How does a binder grip a surface where a strand's backbone, a few hydrophobic side chains and an acidic stretch of helix lie side by side? Polar groups that give up water need new partners, while hydrophobic groups need a close fit. That is the problem this site poses to a nanobody, and the target is a Methanolobus sulfur transfer protein involved in thiamine biosynthesis. All structures and binding effects here are computed rather than measured, and may be mistaken.

The target sequence: MTITLDIELINSDLSNKKLTVPVDTTYENVLDILGINQETVLLLKDKKAVPIDGIAVPGNLTIMCIASQG

The starting nanobody: QVQLQESGGGLVQAGGSLRLSCAASGRTDNIARMGWYRQAPGKEREFVATIGRSGYATYADSVKGRFTISRDNAKNTVYLQMNSLKPEDTAVYYCAAFDRSAFEIILITGGTAYWGQGTQVTVSS

The predicted pose of the binder on its target:
């Protein structure tokens, strides 16, 4: 079984993404898949911060870049 | 743009082991995640395992505990150690690489990935 994430990236060089991953994929896994350093972003779902170790749910996810990646 | 070279497939008896390798070359600087998919005759290609640059690996439930994916970032090479092989593991195994700049990334089917040529793994009972 899979889920689909529609990813909006804010303050990033990466464009918006559509990501299809296995069920039970964590947000930490999502960031690793996108090559994003988890220390440099804040994850928002329905305008609320979510923890990176949480299991991703389908639908929209906002990744807000809050520090430069080196 | 990206070329993937696979090796290590073969014929093995049930309970045996094989180690697959896949080296990426060409324009590899945007490759964030690499992995393995397999396709048995008459079936759709299925996810086996993927691994990111930080070493974070994910596995299909059917291979957890038996297969180990690893990667050498300096060589742009991914490995799949397959232990306790079963006849059900018989398939063509494909190396996949995912470009972080792509609009769509489909891990379970590997859609939008770069692909290797495939290497046959045959597990006899």
């Amino acid at each position: 079984m899979t889920i689909t994430l529609d990813i909006e990236l804010i303050n990033s060089d990466l464009s918006n993404k559509k990501l299809t991953v296995p069920v039970d994929t964590t947000y930490e896994n999502v960031l690793d898949i996108l090559g994003i350093n988890q220390e440099t972003v804040l994850l928002l779902k329905d305008k609320k911060a979510v923890p990176i170790d949480g299991i991703a749910v389908p639908g929209n996810l906002t990744i807000m870049c809050i520090a430069s990646q080196g | 743009q990206v070329q993937l070279q696979e090796s290590g497939g073969g014929l093995v008896q049930a309970g045996g082991s094989l180690r697959l390798s896949c080296a990426a070359s060409g324009r590899t600087d945007n490759i964030a995640r690499m992995g393995w998919y397999r396709q048995a005759p008459g079936k759709e290609r299925e996810f086996v395992a993927t691994i990111g640059r930080s070493g974070y690996a994910t596995y299909a439930d059917s291979v957890k505990g038996r297969f180990t994916i690893s990667r050498d970032n300096a060589k742009n090479t991914v490995y799949l150690q397959m232990n306790s092989l079963k006849p059900e593991d018989t398939a063509v195994y494909y190396c996949a690489a995912f470009d972080r700049s792509a609009f769509e990334i489909i891990l379970i089917t590997g859609g939008t990935a770069y692909w290797g040529q495939g290497t046959q793994v045959t597990v006899s009972s």

Numbering runs sequentially along each chain, without an antibody scheme. At the outset, the binder's CDR3 loop lies along the target strand from Lys17 to Thr20, while CDR1 and CDR2 face the helix around Asp32. Each candidate carries one replacement in the binder and is compared with the parent, the best design so far.

What does R100Y, in CDR3, do? Predicted affinity is lower. The parent's Arg100 rests against target Leu14 and hydrogen-bonds to Lys17 and the backbone of Gly35. The tyrosine candidate cannot be placed reliably, so one can only infer that a rigid ring substitutes poorly for a long, flexible hydrogen-bond donor.

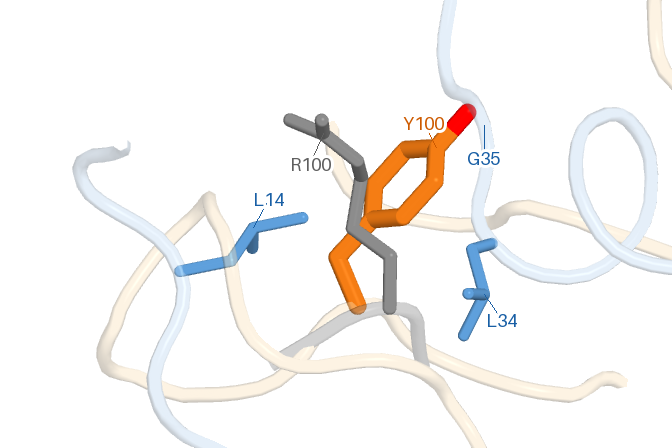
R100Y laid onto the parent's pose, with the old side chain gray, the new one orange and target Leu14, Leu34 and Gly35 blue. These views use one predicted model apiece and draw its polar contacts as dashes; the text goes by what most predictions agree on, which may be fewer bonds.

How does A32Q fare in CDR1? It is inferior by the score. The binder's Ala32 just grazes the target from Asp32 to Gly35, and glutamine yields no dependable binding arrangement. There may be too little room for the longer side chain.

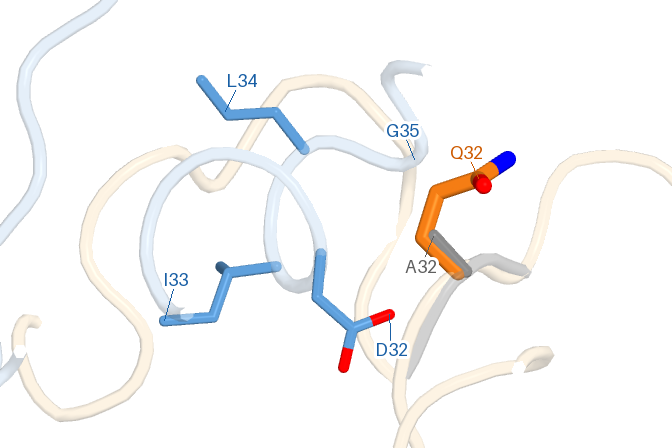
A32Q laid onto the parent's pose, beside target Asp32, Ile33, Leu34 and Gly35.

And A32S, at the same position? The predicted effect is strongly negative. Alanine's light contact again gives way to an uncertain placement. Serine is barely larger, so size cannot easily explain both results; since both replacements are polar, the position probably prefers a small nonpolar group.

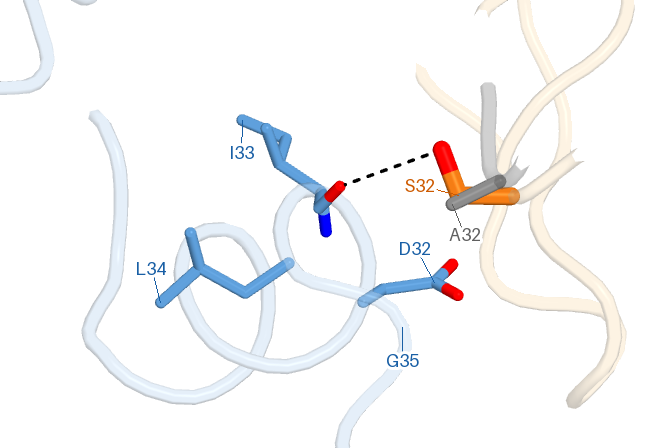
A32S with target Asp32, Ile33, Leu34 and Gly35.

What about R33V, next along CDR1? Predicted affinity is much lower. The binder's Arg33 forms a salt bridge with target Asp32 and leans on Ile33. Valine has neither the charge nor the reach, which plausibly explains why no trustworthy complex emerges.

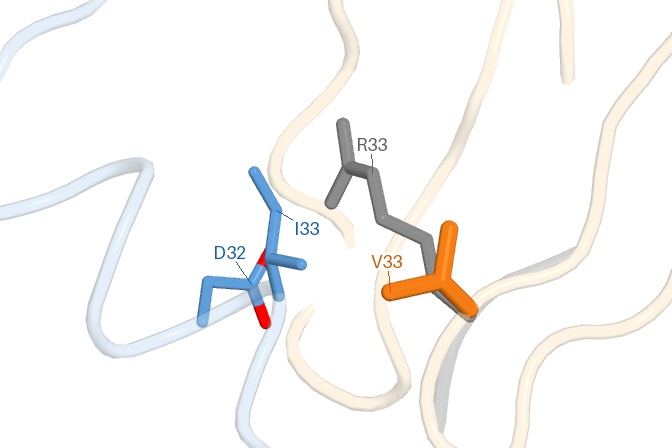
R33V laid onto the parent's pose, near target Asp32 and Ile33.

What follows when I106N puts an amide into CDR3? The candidate is superior by the score and becomes the parent. Ile106 only brushes target Thr20, whereas Asn106 packs against it. A polar side chain without isoleucine's branch near the backbone may settle more easily beside threonine.

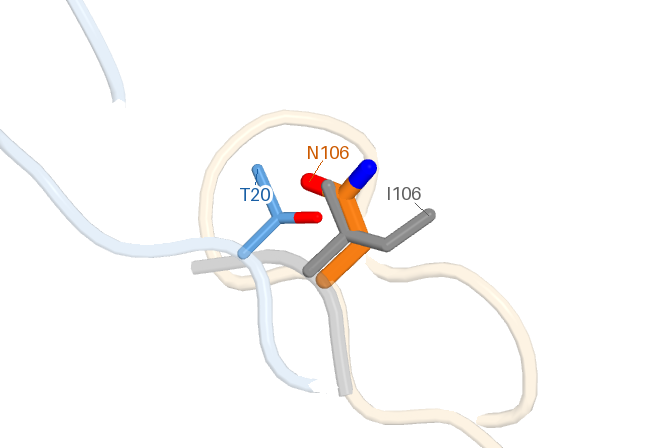
I106N beside target Thr20.

Does G55N, in CDR2, make a difference? Predicted affinity is about the same, and the parent stays. Glycine and asparagine alike hardly meet target Asp32. Elsewhere, the binder's Arg100 loses its hydrogen bond to the backbone of target Gly35, at no evident net cost.

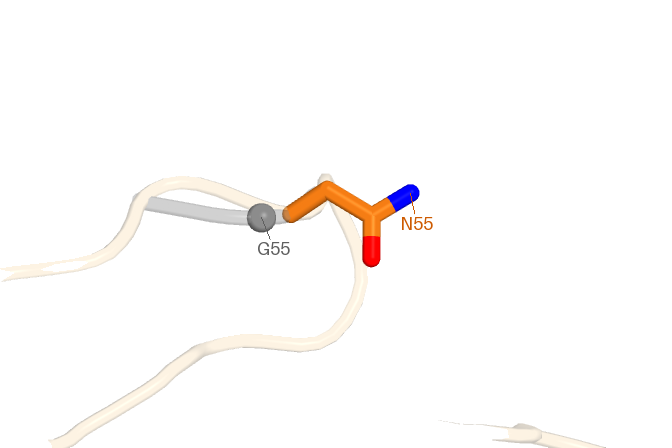
G55N, with no target residue near enough to draw.

How does R53Y, also in CDR2, compare? Its predicted effect is negative. Arg53 skims target Asp32 and Gly35, while tyrosine skims only Asp32. The bond from binder Arg100 to target Gly35 disappears too, but G55N tolerates that loss. Removing a positive charge near the acidic helix may matter more.

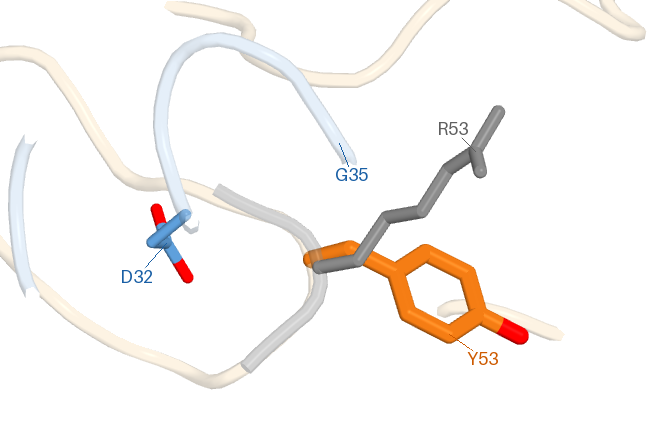
R53Y with target Asp32 and Gly35.

What happens with S54D, one residue further on? It is inferior by the score. The parent's Ser54 hydrogen-bonds to target Asp32 through both backbone and side chain. Aspartate instead sets one negative charge beside another, making repulsion the likely cause. The binder's Arg100 again lets go of target Gly35.

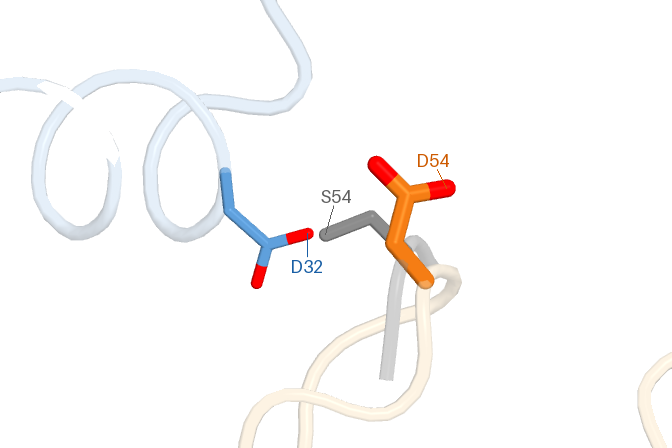
S54D next to target Asp32.

What does I105N bring to CDR3? It brings lower predicted affinity. Ile105 pairs its backbone with target Lys18 and Thr20 and lays its side chain on Leu19. Asparagine keeps only the Lys18 pairing and packs against that residue instead. Although the binder's Ser54 and Gly55 gain contacts with target Asp32, its Arg100 and Ala102 lose their bonds to Lys17, and Arg100 also loses one to Leu34. The hydrophobic contact seems to hold the loop in register along the strand.

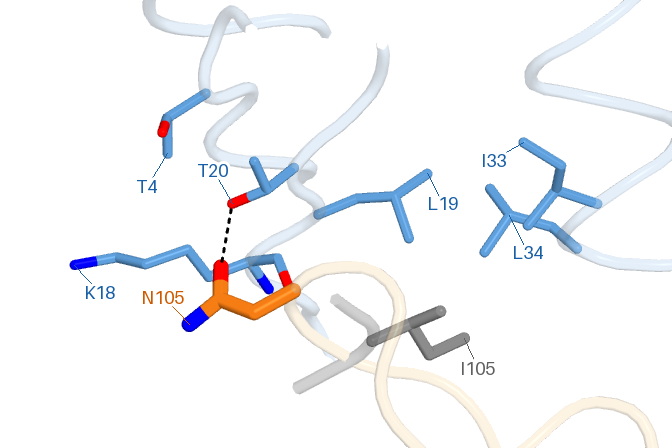
I105N among target Thr4, Lys18, Leu19, Thr20, Ile33 and Leu34.

How does CDR2 respond to G52N? The predicted effect is negative. Either residue makes only glancing contact with target Asp32, but with asparagine the binder's Ser54 loses its hydrogen bonds there. Binder Arg100 also trades its bond to target Leu34 for a salt bridge with Asp13. Adding a side chain probably distorts the loop that meets the helix.

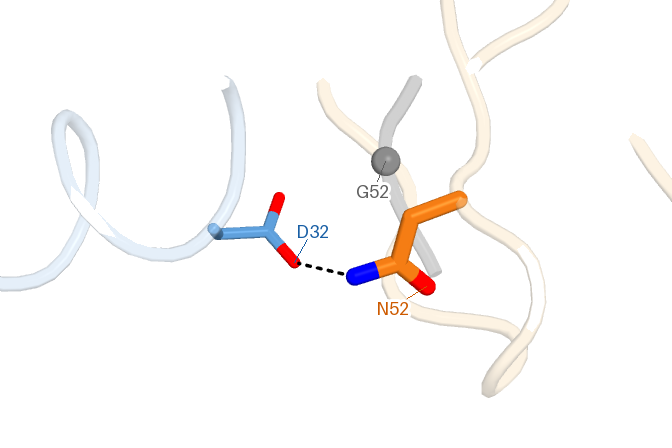
G52N near target Asp32.

Where does G55S leave the design? It is about level by the score and is not carried forward. Serine, like glycine, scarcely reaches target Asp32. Together with G55N, this suggests that the position accepts small polar side chains without profiting from them.

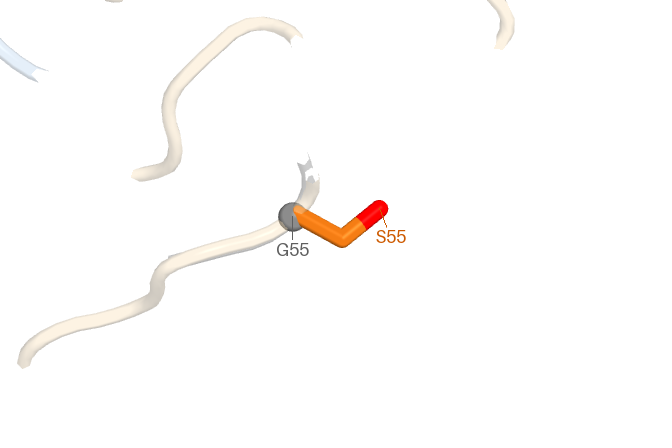
G55S, with no target residue within drawing distance.

What if G52K adds a positive charge to CDR2? The candidate is far inferior by the score. Gly52 sits at the fringe of target Asp32, and with lysine the complex has no reliable geometry. Opposite charges could attract, but both replacements here suggest that glycine's small size or backbone freedom counts for more.

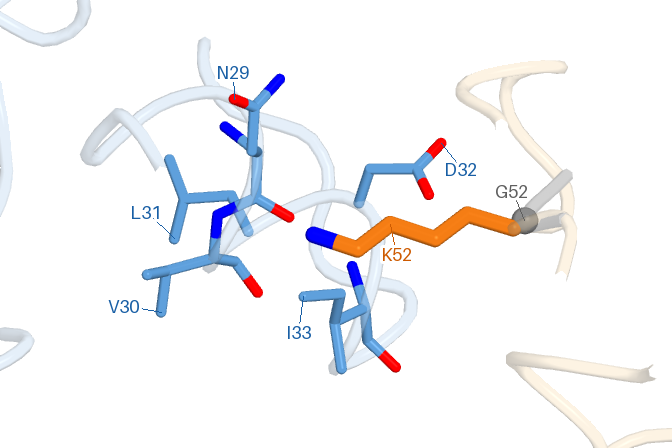
G52K laid onto the parent's pose, with target residues Asn29 through Ile33.

What comes of an aromatic ring in CDR3, through L107F? Predicted affinity is far lower. Leu107 touches target Ile33 and pairs its backbone with Thr20. Phenylalanine reaches Val21 and Pro22 as well as Ile33, and binder Arg100 gains packing on target Leu34, yet the Thr20 pairing is lost. The ring may pry the backbone away from the strand, a cost the extra packing does not repay.

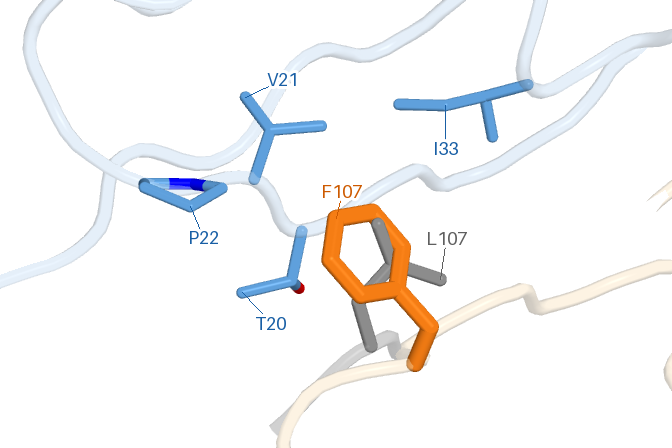
L107F with target Thr20, Val21, Pro22 and Ile33.

How does N106S measure up? Its predicted effect is negative, so asparagine stays. Asn106 sits against target Thr20, which the shorter serine hardly reaches. With isoleucine and serine both behind, fit against Thr20 looks a better explanation than polarity alone.

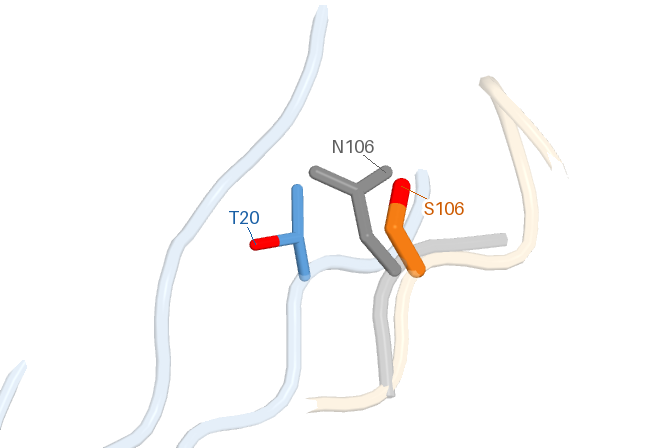
N106S beside target Thr20.

What does F103T, earlier in CDR3, change? Predicted affinity is higher, and this candidate becomes the parent. Both residues make the same backbone pairing with target Lys18, while binder Arg100 loses its bond to target Leu34, so the contacts do not explain the gain. Threonine's general liking for strand conformations may contribute.

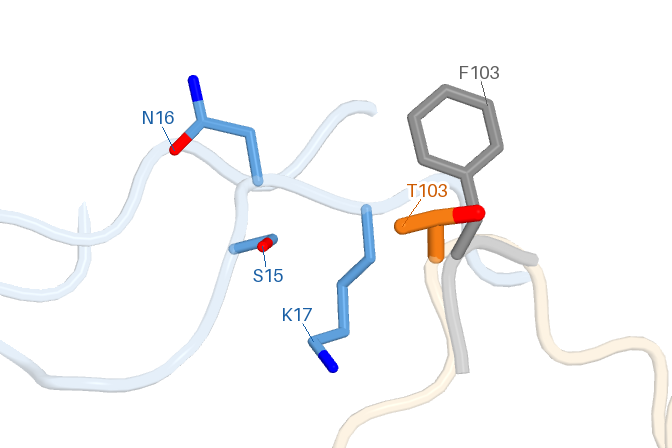
F103T with target Ser15, Asn16 and Lys17.

How does G52K behave in this new parent? The predicted effect is again strongly negative. Glycine's faint contact with target Asp32 gives way to a complex that cannot be modelled with confidence. The change in CDR3 apparently does nothing to relax the constraint in CDR2.

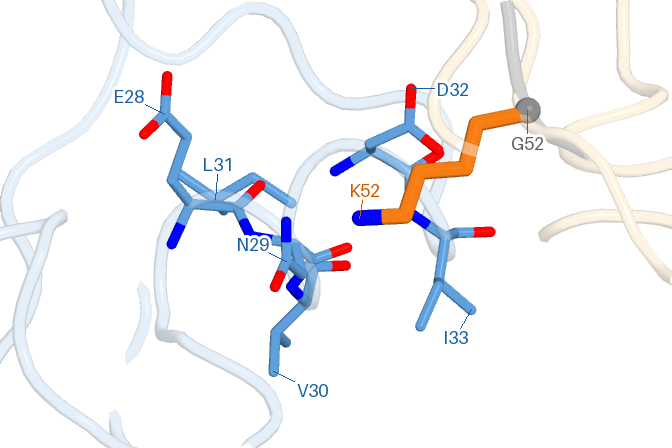
G52K laid onto the parent's pose, with target residues Glu28 through Ile33.

What happens when S54A takes a hydroxyl out of CDR2? The candidate is far superior by the score and is kept. Ala54 gives up serine's side-chain bond to target Asp32 but retains the backbone one, and the backbones of binder Arg53 and Gly55 now join in. Binder Arg33 gains a hydrogen bond to target Asn29, while binder Tyr56 loses its packing on Ile33. A small, uncharged methyl group seems to let the loop cradle the carboxylate with its backbone.

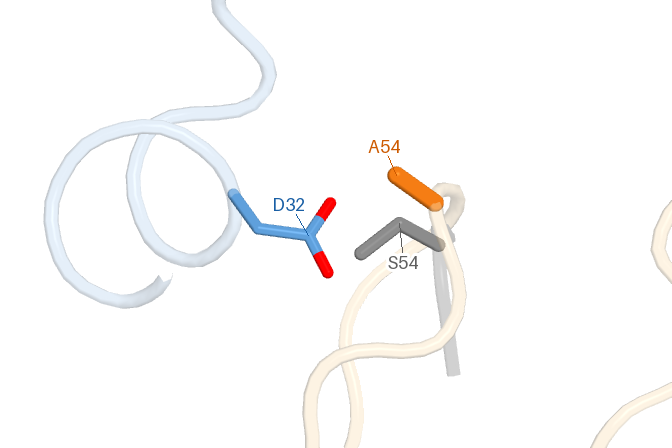
S54A next to target Asp32.

The best design overall carries I106N, F103T and S54A. Its predicted affinity is far higher than that of the start, and its interface is modelled with confidence.

Its sequence: QVQLQESGGGLVQAGGSLRLSCAASGRTDNIARMGWYRQAPGKEREFVATIGRAGYATYADSVKGRFTISRDNAKNTVYLQMNSLKPEDTAVYYCAAFDRSATEINLITGGTAYWGQGTQVTVSS

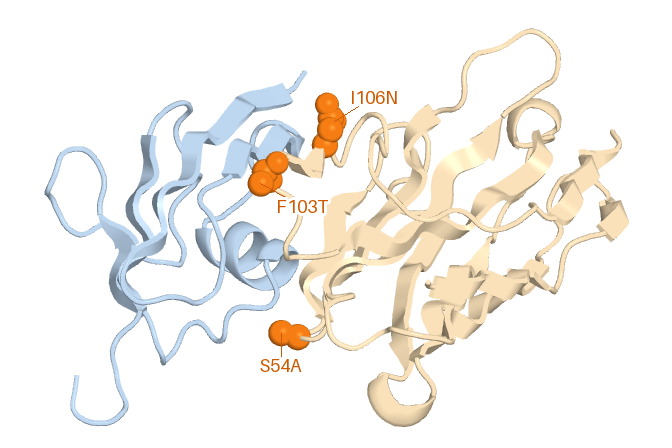
The whole final complex, with the target pale blue, the binder pale orange and the side chains that differ from the start as orange spheres.

So what does this target want from a binder? Along its strand, the predictions favor backbone pairing, from binder Thr103, Ile105 and Leu107 to target Lys18 and Thr20. Aliphatic side chains support that pairing, with Ile105 on target Leu19 and Leu107 on Val21 and Ile33. Threonine is preferred to phenylalanine at binder position 103, asparagine fits against target Thr20 from 106, and arginine at 100 reaches both Leu14 and the backbone of Leu34.

At the helix, the predictions favor surrounding target Asp32 with a salt bridge from binder Arg33 and backbone hydrogen bonds from binder residues 53 to 56. That arrangement goes with alanine at 32 and 54, glycine at 52 and arginine at 53, while 55 is more forgiving. They disfavor removing these arginines, putting an acid at 54, adding a side chain at 52, making 32 or 105 polar, and gaining bulk at 107 at the expense of backbone pairing.